# Reading a minibinder's interface with a DUF4287 protein

A tyrosine, one helical turn beyond a proline, is the landmark of this site on a bacterial DUF4287 domain-containing protein.

Target: MPDASDRAATEKGAAVTTKPVKGPQSYFPSIEKTYGRPVEEWFKVIRSAPVKKHMEIVNWLKSEHGLGHGHANALVAYLREQDAK

Starting minibinder, 94 residues: MTEEQREFLRFFDTFMEVIKEGRGRFEMRSGRIYDLDINDDETFGKLYYIVMHFVPPINMPEEPNIPTDSEHYDLIDRVLKAQKKRVLKEIASQ

Backbone model:
Amino acid sequence: MPDASDRAATEKGAAVTTKPVKGPQSYFPSIEKTYGRPVEEWFKVIRSAPVKKHMEIVNWLKSEHGLGHGHANALVAYLREQDAK
Amino acid sequence: MTEEQREFLRFFDTFMEVIKEGRGRFEMRSGRIYDLDINDDETFGKLYYIVMHFVPPINMPEEPNIPTDSEHYDLIDRVLKAQKKRVLKEIASQ
Repeated sequence: MPDASDRAATEKGAAVTTKPVKGPQSYFPSIEKTYGRPVEEWFKVIRSAPVKKHMEIVNWLKSEHGLGHGHANALVAYLREQDAK
Repeated sequence: MTEEQREFLRFFDTFMEVIKEGRGRFEMRSGRIYDLDINDDETFGKLYYIVMHFVPPINMPEEPNIPTDSEHYDLIDRVLKAQKKRVLKEIASQ
């Protein structure tokens, strides 16, 4: 249940330009708008989490910071892929 | 068929192999290699990352708040089967 589903209608009208963003980054505009802070601040929050497994972090973000499931998954998936490089 | 469509269909086949055999290996066109093992705690994160690459947010269904492992795999299976239908329809119209 990504909160981005409420915002996905705006992407239909914008998809005409260049190649659309794919992957977890496609959620980032709606994340920043919904919660009022840059995704970089969310990455700092995630790195300070008291749990380490992907779904534990997702559930922690949902319970402790009020994120939607899709938004939390996108942030955690992106960050862990970037850190694994 | 486009390269993106071909890549998705390879991932679909890899996911089915993971379900059947317990593990599989997927190489994205970027060169990133994913070793996927149902016994590896990190596999869900890898799978969600890849799924979000192929499936736009509008096509992602709601999830239970605290799903079991089998519910995560069932969700991904449902999402990928729906996406495969969309991809095959696109190919047939080309």

Every structure and binding outcome here comes from computation, not experiment. Each mutant is built on the working design, the best so far. Residues belong to the binder unless marked as the target's.

## N65G/L75F

Does N65G/L75F weaken predicted binding?

Result: No, it is far stronger, and this becomes the working design.

In helix 3, L75 has no steady contact, whereas F75 rests against target H69. Loop position 65 keeps its backbone hydrogen bond to target K62, and V55 and E63 gain backbone bonds to target Y27 and K62, respectively. Ring packing or glycine's flexibility could be responsible.

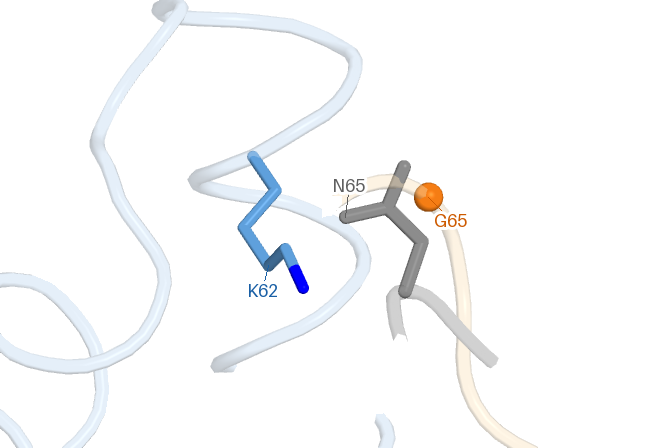
N65G beside target K62, with old side chains gray, new ones orange and target residues blue. The close-ups each come from a single predicted structure, whose polar contacts are dashed; the text goes by what most predictions agree on, which may be fewer bonds.

## Y48Q/P64L

Is Y48Q/P64L predicted to bind better, worse or the same?

Result: Far worse.

In helix 2, Q48 hydrogen-bonds to target N73 but loses tyrosine's bond to target H69. Loop residue P64 only grazes the target, though its rigidity may matter. The binder shifts, losing the V55 and E63 backbone bonds.

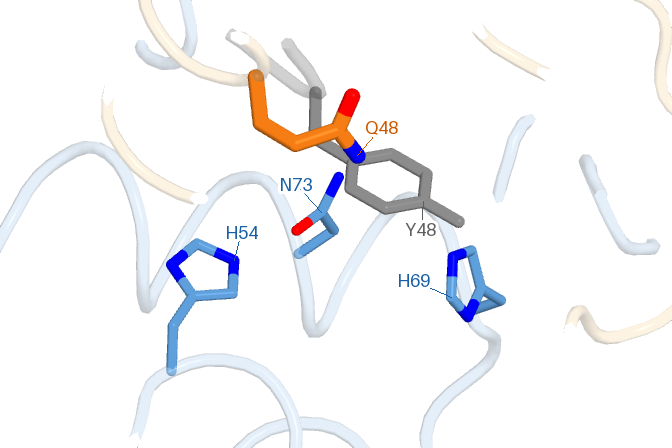
Y48Q with target H54, H69 and N73.

## M52E/G65A

What is the expected outcome of M52E/G65A?

Result: Probably greatly diminished binding.

M52, in helix 2, nestles among target G23, P24, Y27, G70, N73 and A74. The mutant cannot be placed reliably. Burying a charge in this largely nonpolar pocket is plausibly costly, though alanine may also constrain the loop.

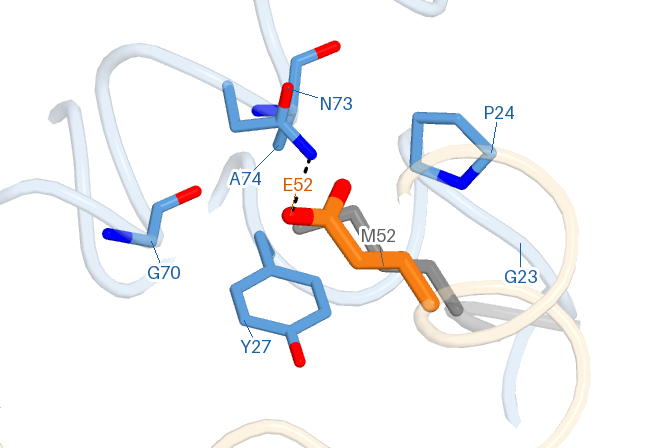
M52E with target G23, P24, Y27, G70, N73 and A74.

## E42Q/E62H

True or false: E42Q/E62H and the working design bind about equally?

Result: False; predicted binding is far worse.

E42, in helix 2, forms a salt bridge with target R80, while loop residue E62 hydrogen-bonds to the backbone of target H69. Both replacements remove a negative charge, which may explain why no dependable complex emerges.

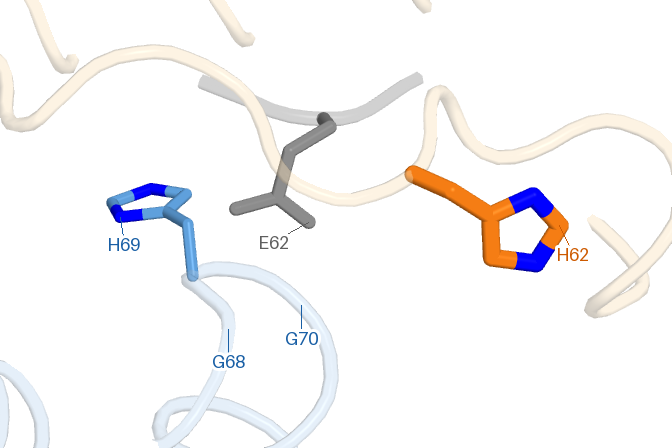
E62H with target G68, H69 and G70.

## G45Q/E63N

Might G45Q/E63N make a weaker binder?

Result: Yes, a much weaker one, as modelled.

G45, in helix 2, skims target H54 and A77, so glutamine may not fit. Loop residue E63 lies against target H69, which shorter asparagine might miss. Without a reliable bound structure, both ideas remain guesses.

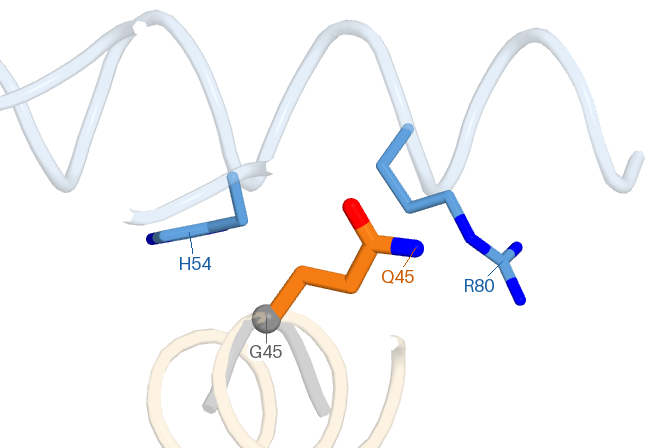
G45Q with target H54 and R80.

## E62R/F75A

How does E62R/F75A compare with the working design?

Result: Its computed binding is far worse.

R62 reverses the charge and leaves target G68 and H69 for target D3. Small A75 loses its contact with target H69, and Y48 loses its hydrogen bond there. Stripping three partners from one histidine probably hurts.

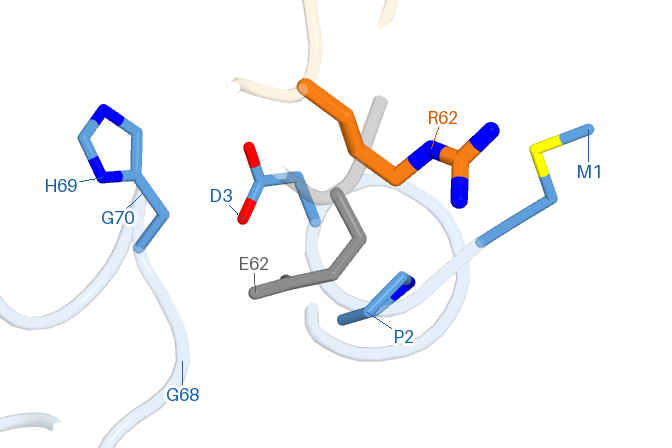
E62R with target D3, G68, H69 and G70.

## H53Q/P56V

What should we expect from H53Q/P56V?

Result: A large predicted loss of binding.

Position 53, in helix 2, hardly meets the target either way. In the loop, P56 brushes target Y27, whereas V56 meets target P20. Neighboring V55 loses its backbone bond, suggesting that proline helps shape this loop.

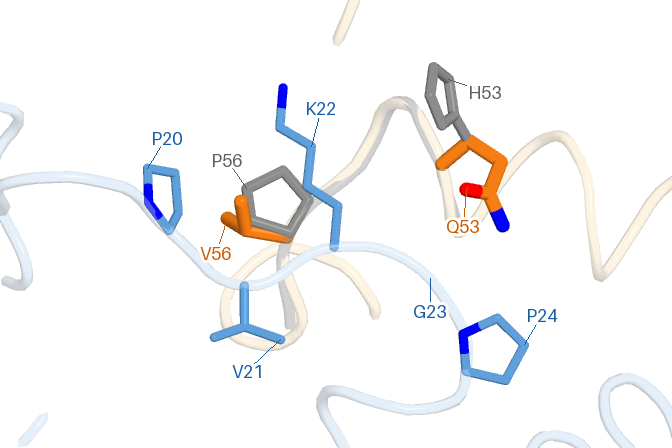
H53Q/P56V near target P20 through P24, with the old binder overlaid on the new pose.

## Y48L/E62Q

True or false: Y48L/E62Q leaves binding about unchanged?

Result: False; modelled binding is far weaker.

L48 still touches target N73 but lacks a hydroxyl to bond to target H69, and Q62 finds no lasting partner. The binder shifts, perhaps because two hydrogen bonds to that histidine vanish together.

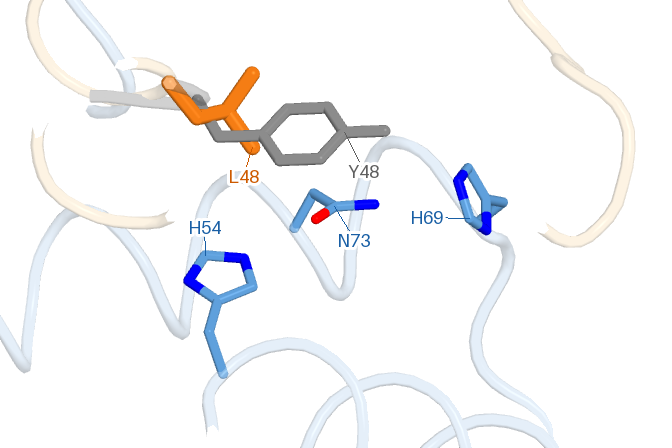
Y48L with target H54, H69 and N73.

## Y48L/M52E

Would Y48L/M52E weaken binding?

Result: Yes, sharply, the prediction says.

Helix 2 gives up tyrosine's hydrogen bond and its pocket-filling methionine, and no credible binding arrangement remains. Both mutants carrying E52 fare badly, consistent with a pocket that resists charge, although neither isolates it.

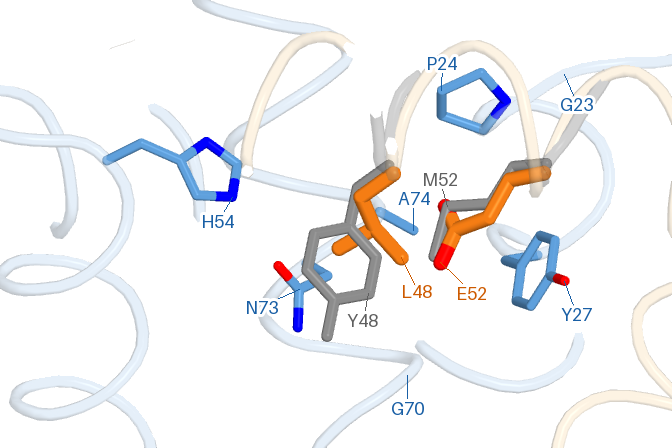
Y48L/M52E overlaid on the earlier pose, near target P24, Y27, H54 and N73.

## F44Q/E62R

Is F44Q/E62R better, worse or the same?

Result: Worse in predicted binding.

In helix 2, Q44 still meets target M55, though an amide probably suits methionine less than a ring does. R62 lets go of target G68 and H69, and adjacent E63 loses its contacts too.

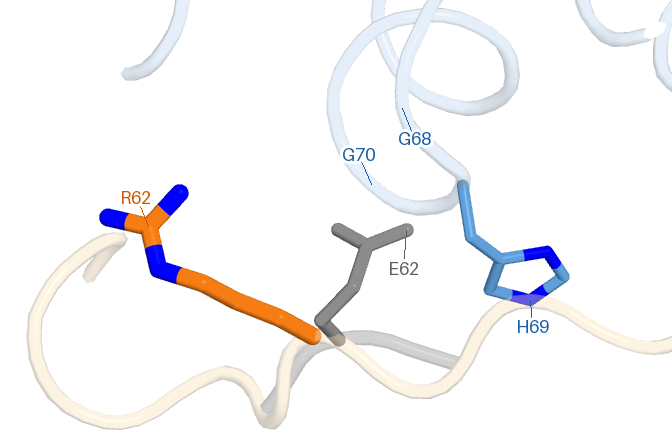
E62R with target G68, H69 and G70.

## Y49F/M52I

What is the expected effect of Y49F/M52I?

Result: Probably improved binding; this becomes the working design.

In helix 2, F49 sheds a hydroxyl and stays against target A77 and E81. I52 keeps the pocket nonpolar but loses target G23 and G70. The R32 and E42 salt bridges also disappear, so the contacts do not explain the gain.

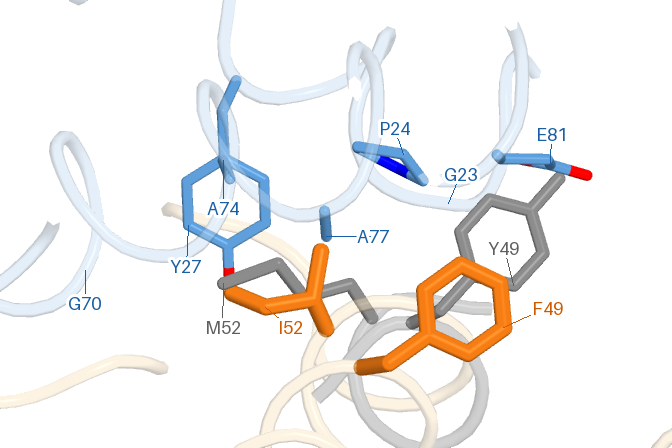
Y49F/M52I with target P24, Y27, A74, A77 and E81.

## Y48M/I52M

True or false: Y48M/I52M roughly matches the working design?

Result: False; it is predicted to bind better and is carried forward.

Flexible M48 lies against target H54 and N73, giving up tyrosine's bond to target H69. Restored M52 regains target G70 and the backbone bond to target G23, while R32 and Y34 bond to target E81 again. Unbranched side chains may let helix 2 settle better, but neither replacement is tested alone.

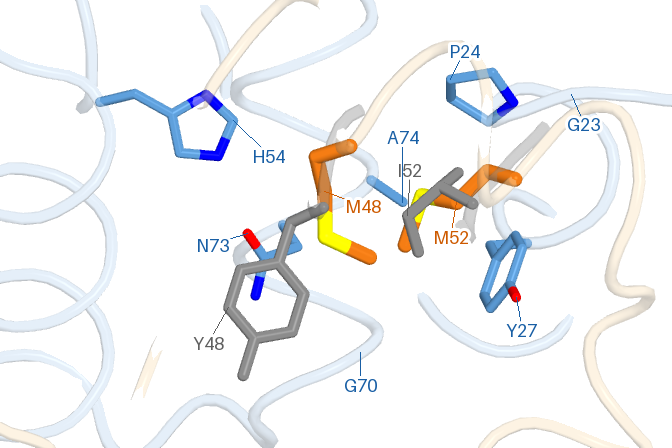
Y48M/I52M with target G23, Y27, H54, G70 and N73.

## D41W/P56L

Does D41W/P56L give a weaker binder?

Result: Yes, far weaker by computation.

Loop residue D41 forms a salt bridge with target K53, which bulky, neutral tryptophan cannot make. Losing P56, beside target Y27, may again loosen its loop. The mutant's placement is too uncertain to check either explanation.

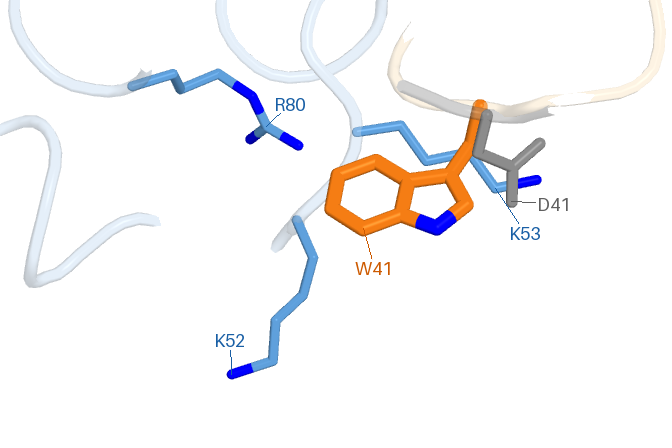
D41W overlaid on the earlier pose, near target K52, K53 and R80.

## E63R/Y73F

Does E63R/Y73F bind better, worse or the same?

Result: About the same, as predicted; the working design stays.

R63 keeps both the backbone bond to target K62 and the packing against target H69, neither of which requires an acid. In helix 3, F73 meets target M55 as tyrosine does, so the hydroxyl seems dispensable.

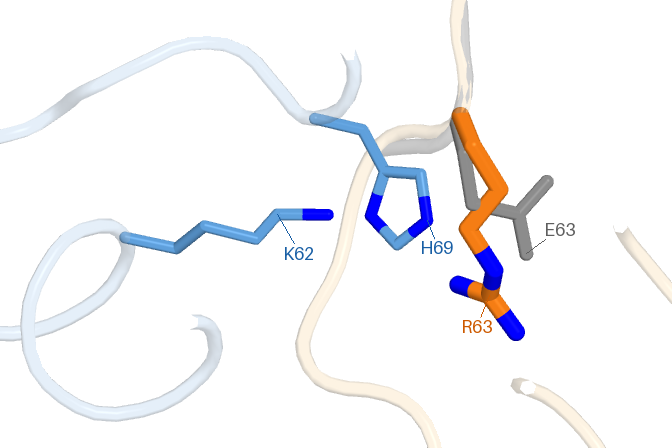
E63R with target K62 and H69.

## D41Y/P67H

What outcome is expected for D41Y/P67H?

Result: Probably diminished binding.

Y41 touches target K53 without the salt bridge. Loop residue H67 keeps the backbone bond to target N59 and adds packing, but neighboring contacts rearrange. Lost charge or lost rigidity could be the cause.

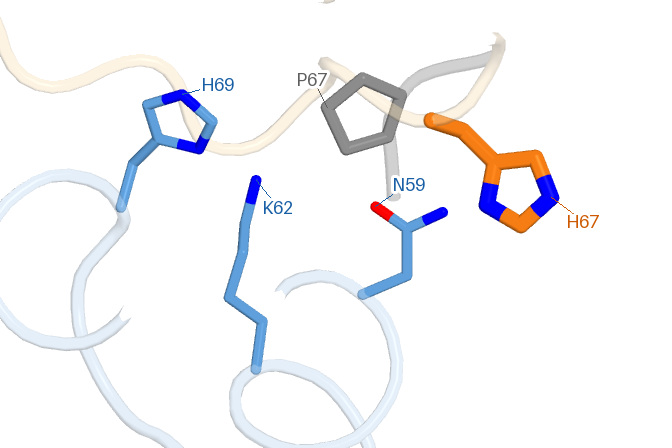
P67H with target N59, K62 and H69.

## R32L/F44L

True or false: R32L/F44L binds about as well as the working design?

Result: False; predicted binding is much worse.

In strand 2, L32 cannot form arginine's salt bridge with target E81, and Y34 loses its bond there too. Smaller L44 keeps target M55 but loses target H54. Either loss may matter.

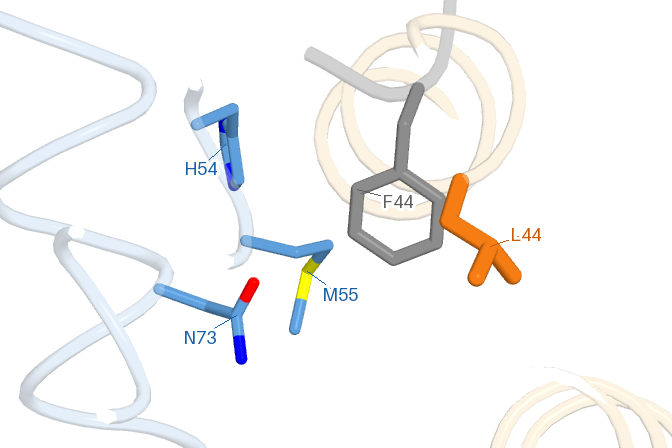
F44L with target H54, M55 and N73.

## What this target wants

The best design carries Y48M/Y49F/N65G/L75F and is predicted to bind far better than the start.

Final sequence: MTEEQREFLRFFDTFMEVIKEGRGRFEMRSGRIYDLDINDDETFGKLMFIVMHFVPPINMPEEPGIPTDSEHYDFIDRVLKAQKKRVLKEIASQ

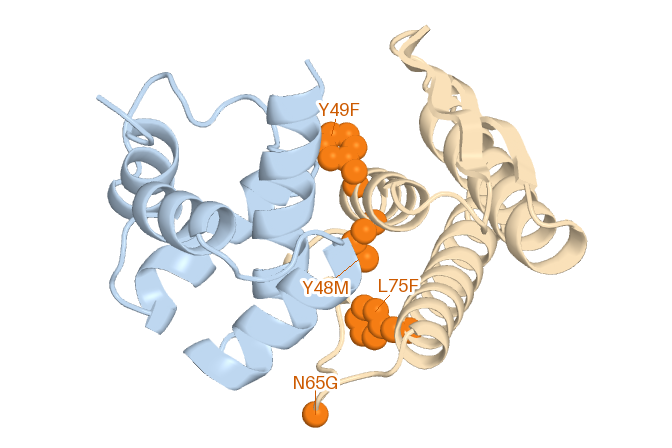
The final complex, target pale blue and binder pale orange, with side chains that differ from the start as orange spheres.

The predictions favor a nonpolar face on helix 2: M52 in the pocket by target P24 and Y27, M48 against target H54 and N73, and rings at 44 and 49 against target M55 and A77. Around target H69, they favor F75 and E62. At the edges, they favor R32, D41 and E42, opposite target E81, K53 and R80, respectively.

They also favor keeping glycine at 45 and 65 and proline at 56, 64 and 67, while 63 and 73 tolerate some change. They argue against charge at 52, removing the acid at 62, and hydrophobic replacements at 32 or 41. Because the replacements come in pairs, each single-position preference remains an inference.